The target is the uncharacterized protein YoaO from Bacillus subtilis.

Target sequence: KYEGSGKSGLWMSNLEKSDKTSIGPNYFLNLYWQGSKKEEKWTVVERITLYVDGEKYQDDNVDEYDLSEYTGDEMPGGGRMEDHISTFDYMPEDEVIGHDVLVKVEWRTGQKKQTEAIKLHKKPWYKK

Starting minibinder sequence: SEDEEILEELLEDLKEAIEEARKRLTVKNVQELFRSYKRLARRLKKFKKKFGGEESAQRLIDESMRVAKEGHELIEEIMNQ

Co-folded model of the target and the binder:
């Protein structure tokens, strides 16, 4: 499993394996706010960029993610309210697993703009 | 309006992504299908909140909903066994 936290303590991110594997094993990115619920209501993620082995792989910047109203499950058949951001669907396993993965997040809380990079690490299986 | 121009652009992007994915099922085409679907769906939700009920916006809302449904169904077909 690939997961990591930003040094600020405001973000956690992971790569999650899709349970829909008819076209091969693939992953997507989750991004979780870890700050206060008070600040969450005023926080907007402006851009998320994924880098694999130092190269830009995908980027999500057309619509901002407003944490006061998570957009919910945007995938078919979802009946659960989302409490985090999910993006970069369908990343084949061989393109991301075994590689260096870095997530750059650009956000604002109120009027304060911030940016942070989160390095995702493979969690050793023996440490659960 | 600016909101209409943005939604129309996202609508056309998803139409193209659907066409390309039906033509050839590559990693890049599938990724673009997911990306364009999510962009349209998110923006459409905001657009309906702001302009829902207005006659002048209804055609764009209806067309966007139809194409979003098509994109949704194609994604399900690709990702399910």
């Amino acid at each position: 499993k690939y997961e990591g936290s930003g040094k600020s303590g405001l973000w956690m991110s992971n790569l999650e394996k899709s349970d829909k594997t008819s076209i091969g094993p693939n992953y997507f990115l989750n991004l979780y706010w870890q700050g206060s619920k008070k600040e969450e209501k005023w926080t907007v993620v402006e851009r998320i960029t994924l880098y694999v082995d130092g190269e830009k792989y995908q980027d999500d910047n057309v619509d901002e993610y407003d944490l006061s109203e998570y957009t919910g499950d945007e995938m078919p058949g979802g009946g659960r309210m989302e409490d985090h951001i999910s993006t970069f669907d369908y990343m084949p396993e061989d393109e991301v697993i075994g590689h260096d993965v870095l997530v750059k997040v650009e956000w604002r809380t109120g009027q304060k703009k911030q940016t942070e990079a989160i390095k995702l690490h493979k969690k050793p299986w023996y440490k659960k | 309006s600016e909101d209409e121009e943005i939604l129309e652009e996202l609508l056309e992007d998803l139409k193209e992504a659907i066409e390309e994915a039906r033509k050839r099922l590559t990693v890049k085409n599938v990724q673009e299908l997911f990306r364009s679907y999510k962009r349209l769906a998110r923006r459409l939700k905001k657009f309906k909140k702001k302009f829902g009920g207005e006659e002048s916006a209804q055609r764009l809302i209806d067309e966007s909903m139809r194409v979003a449904k098509e994109g949704h169904e194609l994604i399900e077909e690709i990702m399910n066994q």

Every structure and binding effect described here is inferred by computation, not measured.

The first candidate makes the binder substitutions Q31I, R42Y, H72F and N80D. On helix 2, Gln31 hydrogen-bonds to target Tyr57 and the Tyr90 backbone, while Arg42 engages target Asp60 and Tyr65. On helix 3, His72 grazes target Pro76, and the Asn80 backbone bonds to target Ser22. Predicted affinity falls sharply, and no reliable binding position emerges. Losing the polar groups at 31 and 42 is a plausible cause. The starting design remains the baseline.

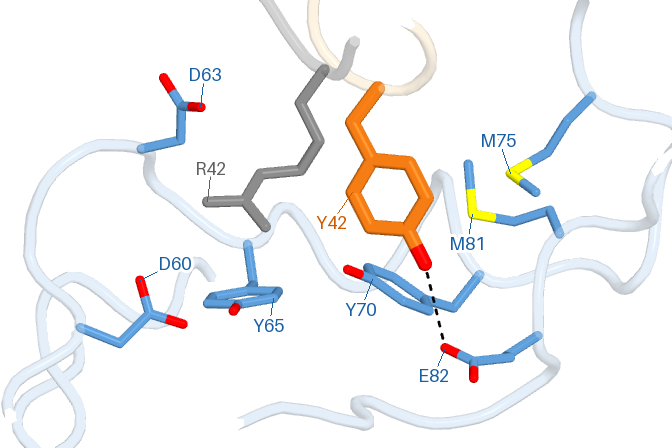
R42Y, with the old side chain in gray, the new one in orange, and target residues including Asp60 and Tyr65 in blue. These views use one predicted model apiece and draw its polar contacts as dashes; a bond that most other predictions lack is treated as absent in the text.

Next come K45H, A68L and Q81N. Binder Lys45 and Gln81 only brush target Thr71 and Ser22, respectively, and Ala68 has no stable partner. The set is predicted to be harmless but no improvement, so it is not kept. His45 meets target Glu69, Leu68 reaches target Pro76, and the Asn81 backbone bonds to target Ser22. Hydrogen bonds lost by binder Gln31 and Arg42 may offset these gains.

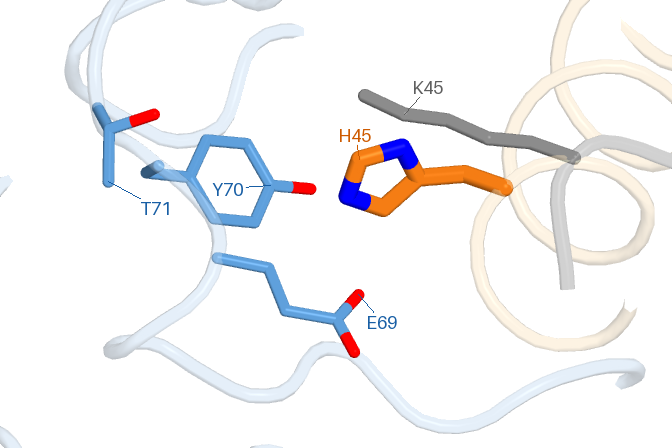
K45H beside target Glu69, Tyr70 and Thr71.

The third candidate combines F34S, R39K, A68L and M79D. Phe34 lies against target Asp89 and Tyr90, Arg39 against target Val62, and Met79 against target Lys20 and Ile23, while Ala68 is unengaged. It ranks higher, and all four substitutions enter the baseline. Ser34 hydrogen-bonds to target Asp89 and Asp79 to target Tyr90; Lys39 keeps target Val62, and Leu68 adds target Pro76. A small hydroxyl probably suits the Asp89 carboxylate better than a phenyl ring does, though no substitution can be credited alone.

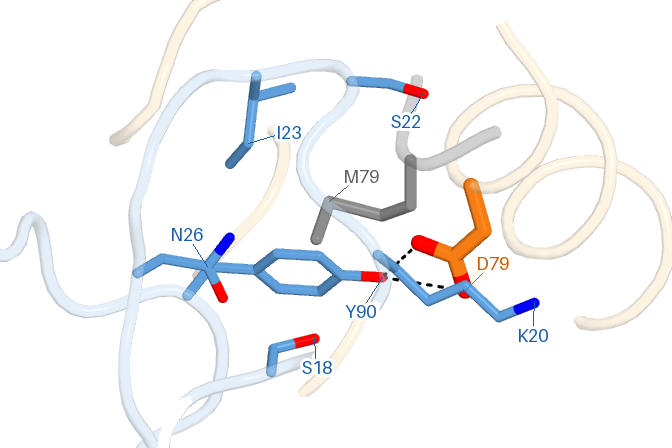
M79D among target Lys20, Ser22, Ile23 and Tyr90.

R43K, K45H and L68G are made on this new baseline. Arg43 forms a salt bridge with target Asp63, Lys45 skims target Asp73 and Met81, and Leu68 rests on target Pro76. The ranking hardly moves, and the baseline stays. Lys43 loses the bridge and Gly68 retains little contact, but His45 hydrogen-bonds to target Asp73 and lies against Met81. Either gains balance losses, or these contacts matter little.

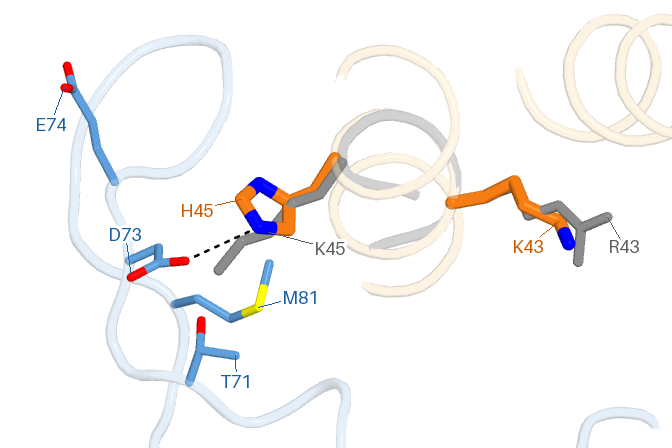
K45H and R43K, with the old binder overlaid on the new pose, near target Asp73 and Met81.

The fifth candidate carries V30L, D79Q and N80H. Val30 touches target Ile23 and Tyr90, Asp79 bonds to that same tyrosine, and Asn80 grazes target Lys20. The calculation disfavors it. Leu30 and His80 keep their predecessors' partners, but Gln79 trades its hydrogen bond for contact with target Lys20, and binder Gln31 loses its bond to the target Tyr90 backbone. A looser hold around Tyr90 is the likely cost.

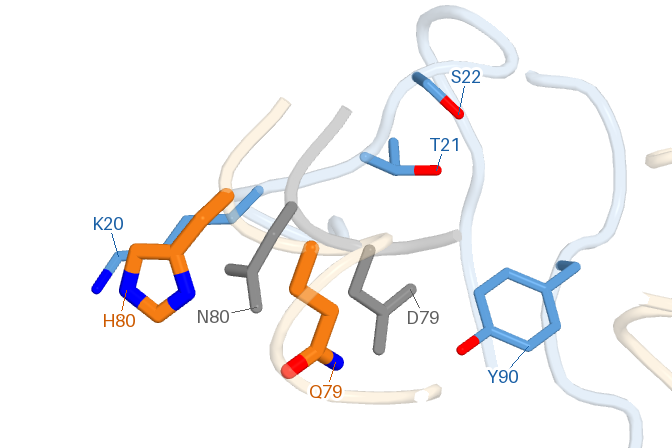
D79Q and N80H near target Lys20, Ser22 and Tyr90.

S34I, Y37M, D79E and N80Y follow. Ser34 and Asp79 hydrogen-bond to target Asp89 and Tyr90, respectively; Tyr37 lightly contacts target Met75 and Pro76, and Asn80 target Lys20. This candidate ranks far lower and cannot be placed on the target with confidence. A branched hydrocarbon cannot replace serine's hydrogen bond, and glutamate may overshoot where aspartate fits, but both explanations are conjecture.

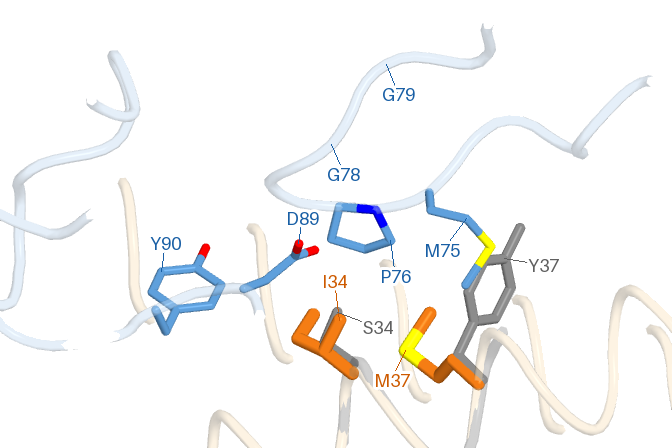
S34I and Y37M with target Met75, Pro76, Asp89 and Tyr90.

Another candidate introduces Q31W, Y37N and L68W. Gln31 bonds to the target Tyr90 backbone, while Tyr37 and Leu68 sit by target Pro76. It is predicted to bind much more weakly. Trp31 lies against target Phe88 and Asp89, Trp68 meets target Gly77, and Asn37 has no lasting contact. The bulky indole at 31 probably cannot reproduce the backbone bond made by glutamine's slender amide.

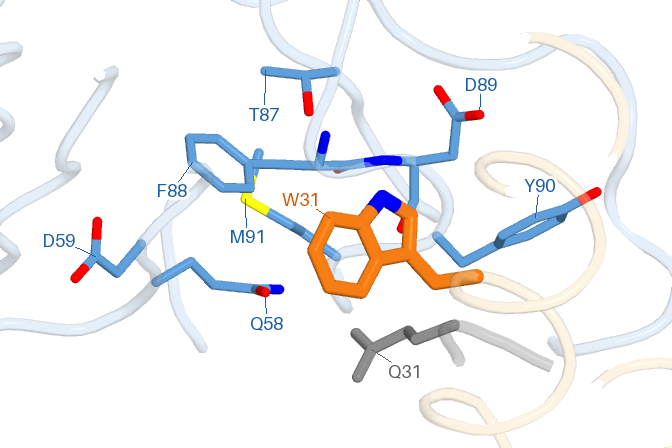
Q31W beside target Phe88, Asp89 and Tyr90.

The eighth candidate has S34N, R42T, K69Q and Q81N. Ser34 bonds to target Asp89, Arg42 leans on target Tyr65, and Lys69 and Gln81 skim target Gly77 and Ser22. Predicted affinity falls. The binder shifts: Asn34 keeps only target Tyr90, Thr42 meets target Asp63, and binder Lys38 exchanges target Ser86 and Asp89 for Asp60 and Tyr65. Losing both polar links to Asp89 may explain the decline.

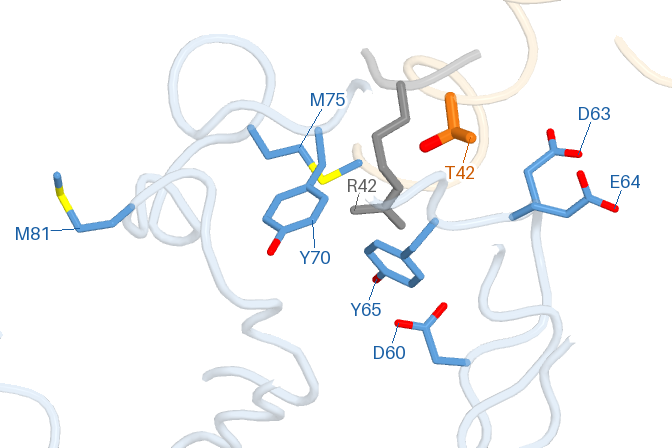
R42T among target Asp60, Asp63, Glu64 and Tyr65.

Q31I now appears with L68M, K69T and H72N. Gln31 holds the target Tyr90 backbone, and the other three residues face the target loop from Pro76 to Gly78. The calculation strongly disfavors the combination and yields no trustworthy pose. Every candidate replacing Gln31 has fared badly, suggesting that its amide matters, although other substitutions always accompany the change.

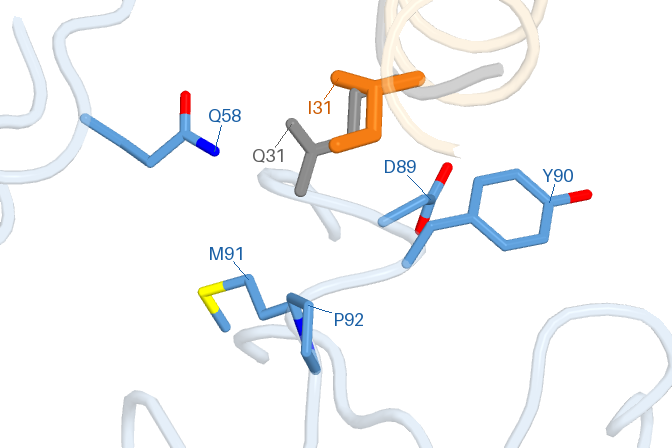
Q31I near target Gln58, Asp89, Tyr90 and Pro92.

The tenth candidate brings together E20N, E32N, R43K and K45H. Neither glutamate contacts the target steadily; Arg43 pairs with target Asp63, and Lys45 brushes target Met81. The set is predicted to be harmful. Both asparagines stay unengaged, Lys43 loses the salt bridge, and His45 contacts target Met75 and Met81. Binder Leu44 and Leu68 also leave target Pro76, so reduced nonpolar contact may contribute.

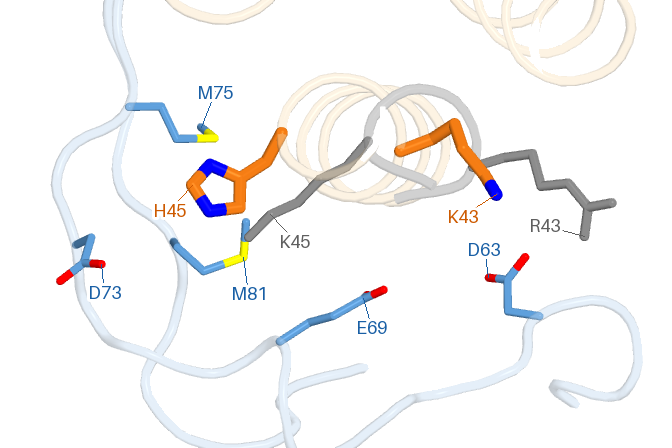
K45H and R43K with target Asp63, Met75 and Met81.

R35K, A41I, D79Q and Q81L alter three marginal contacts, Arg35 with target Asp60, Ala41 with target Met75 and Gln81 with target Ser22, plus the bond from Asp79 to target Tyr90. The candidate ranks lower. In a shifted pose, Lys35 bonds to the target Asp59 backbone, Ile41 meets target Glu74, and Gln79 still bonds to Tyr90. Contacts lost at target Ile23 and Pro76 may outweigh the additions.

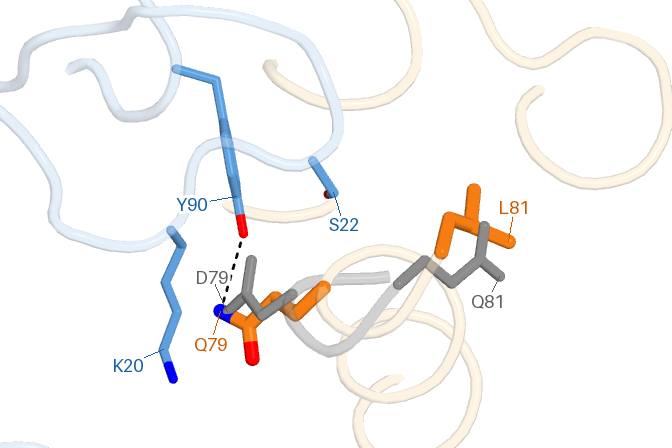
D79Q and Q81L beside target Lys20, Ser22 and Tyr90.

The twelfth candidate restores three starting residues through S34F, K39R and L68A, and adds Y37F. Ser34 bonds to target Asp89, Lys39 touches target Val62, and Leu68 and, faintly, Tyr37 touch target Pro76. Binding is predicted to weaken. The pose moves, both phenylalanines reach target Met75, Arg39 bonds to target Asn61, and Ala68 nearly loses Pro76. Target Asp89 loses its bonds to binder positions 34 and 38, again suggesting that it needs polar partners.

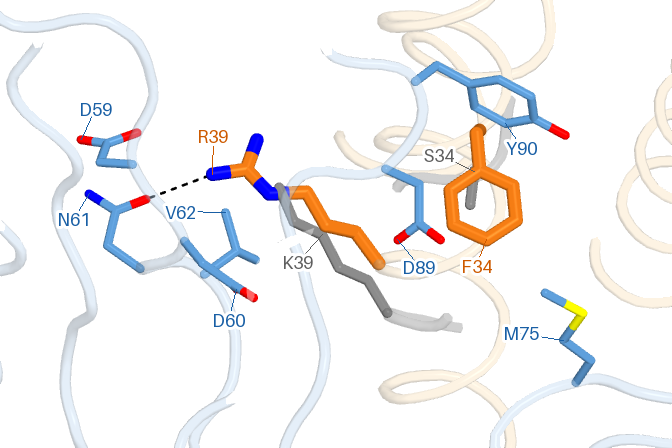
S34F and K39R with target Asn61, Val62, Met75, Asp89 and Tyr90.

Next are V30I, Y37R and D79M. Val30 contacts target Ile23 and Tyr90, Tyr37 skims the target loop around Pro76, and Asp79 bonds to Tyr90. Predicted affinity is essentially unchanged, and the baseline holds. Ile30 keeps Tyr90, Arg37 bonds to the target Gly78 backbone, and Met79 spreads across target Lys20, Ile23 and Tyr90. Nonpolar contact at 79 may therefore compensate for the missing aspartate bond.

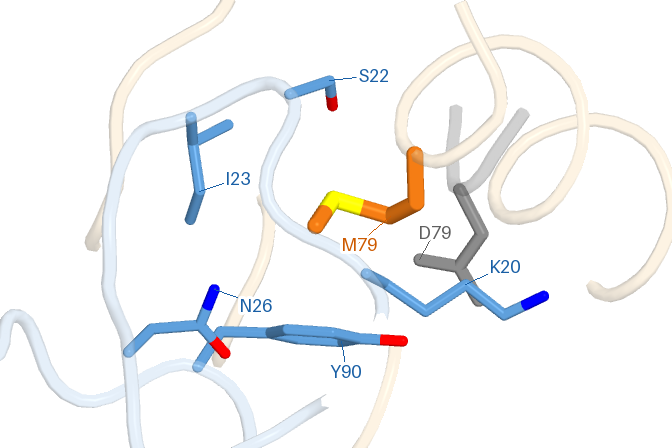
D79M among target Lys20, Ser22, Ile23 and Tyr90.

The fourteenth candidate contains I6K, E32N and K45H. Ile6, on helix 1, and Glu32 lack stable target partners, while Lys45 grazes target Glu69, Asp73 and Met81. It is predicted to bind more tightly and becomes the baseline. Lys6 reaches target Asp63, His45 rests on target Met81, Asn32 stays free, and binder Lys39 gains a salt bridge with target Asp60. Since E32N and K45H appeared together in a lower-ranked candidate, a positive charge near this acidic patch is an appealing explanation, though I6K is not tested alone.

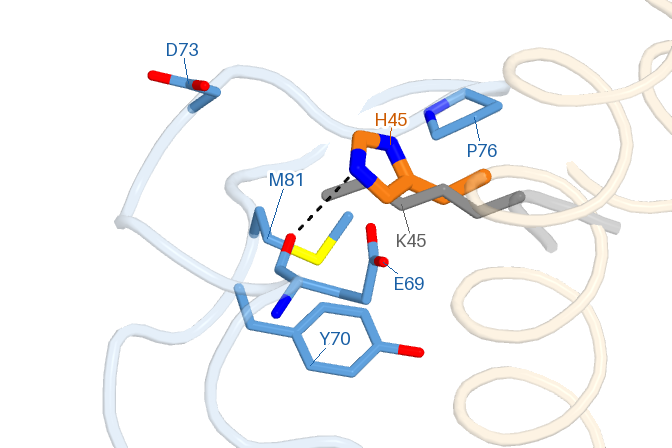
K45H near target Glu69, Asp73 and Met81.

K6H, M65I and I78T come next. Lys6 touches target Asp63, while Met65 and Ile78 make glancing contact with target Pro76 and Ser22, respectively. This candidate ranks lower. His6 hydrogen-bonds to Asp63, the Thr78 backbone bonds to Ser22, and Ile65 disengages, while binder Arg35 and Lys39 give up interactions with target Asp60. Weaker attraction to the acidic patch may outweigh the new hydrogen bonds.

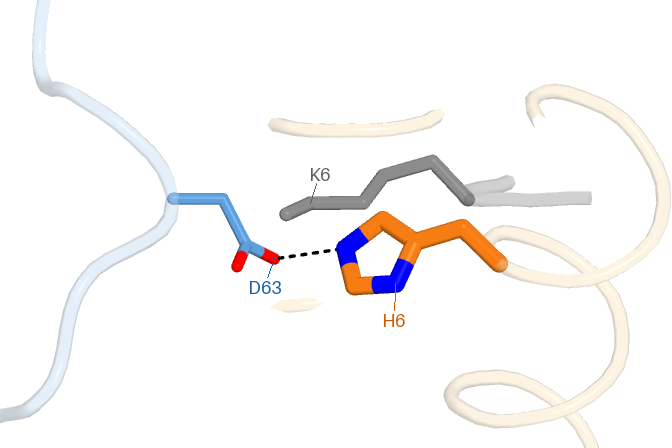
K6H beside target Asp63.

The sixteenth candidate combines K6N, V27F and H45N, at positions touching target Asp63, Pro92 and Met81, respectively. Predicted affinity drops steeply. Asn6 loses contact, Asn45 moves to target Pro76, and Phe27 extends across target Ile23, Gly24, Asn26, Tyr90 and Pro92. Meanwhile, binder Lys38 loses a hydrogen bond to target Ser86. The large ring may unseat helix 2, and removing the charge at 6 could add to the cost.

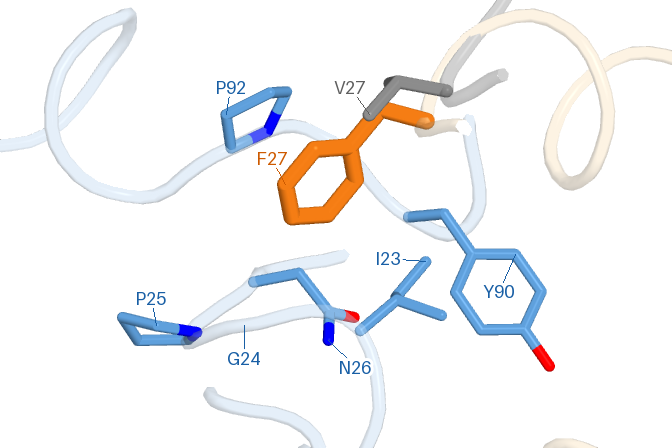
V27F among target Ile23, Gly24, Asn26, Tyr90 and Pro92.

Another candidate makes V30I, R35L and Q81N. Val30 lies against target Tyr90, Arg35 against target Asp60, and Gln81 just reaches target Ser22. The calculation slightly favors it, and all three substitutions are kept. Each new residue retains the same partner, so its own contacts do not explain the gain. Subtle repositioning may help: binder Gln31 regains its bond to target Tyr57, and Arg42 replaces Lys39 in the salt bridge with target Asp60.

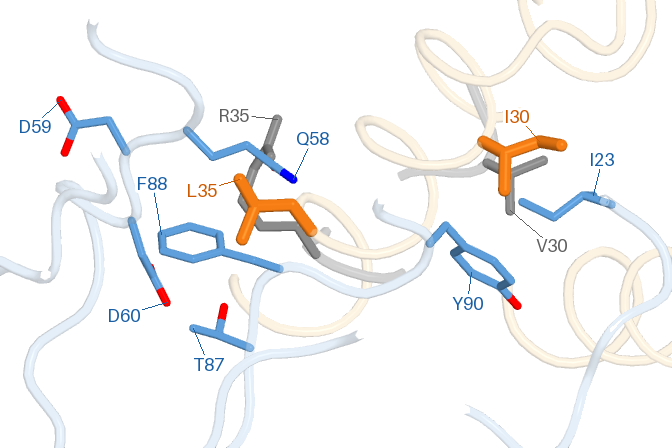
R35L and V30I with target Ile23, Asp60 and Tyr90.

That candidate is the best overall and ranks far higher than the start, with moderate confidence in its predicted interface. It carries I6K, V30I, E32N, F34S, R35L, R39K, K45H, A68L, M79D and Q81N.

Final sequence: SEDEEKLEELLEDLKEAIEEARKRLTVKNIQNLSLSYKKLARRLHKFKKKFGGEESAQRLIDESMRVLKEGHELIEEIDNN

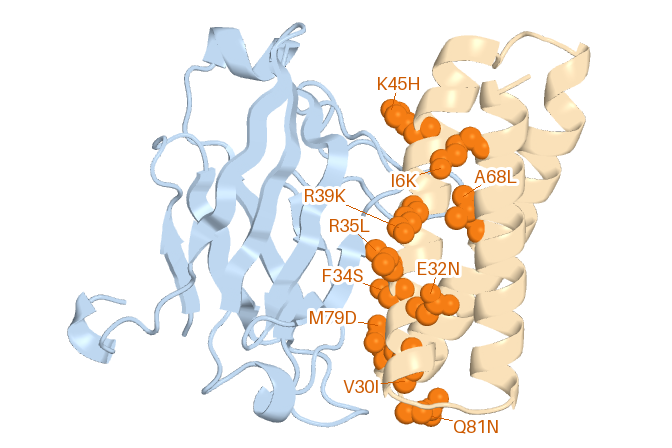
The final complex, with the target in pale blue, the binder in pale orange, and side chains that differ from the start as orange spheres.

The predictions favor a binder whose helix 2 fits closely around target Asp89 and Tyr90. That means glutamine at 31 for target Tyr57 and the Tyr90 backbone, a small hydroxyl at 34 and lysine at 38 for Asp89, and modest aliphatic side chains at 27 and 30 for target Pro92 and Tyr90. Farther along, binder Lys39, Arg42, Lys46 and Lys49 complement the acidic target residues Asp60, Glu64 and Glu69, and lysine at 6 may help. On helix 3, the Ile78 backbone bonds to target Ser22, and position 79 accommodates aspartate or methionine beside target Tyr90.

The calculations disfavor candidates with large aromatic rings at 27 or 31, isoleucine at 31, side chains larger than serine at 34, or uncharged replacements for Arg42. Because substitutions always come in groups, these preferences are inferences, but they suggest that extra contact seldom repays disturbing the polar bonds around target Asp89 and Tyr90.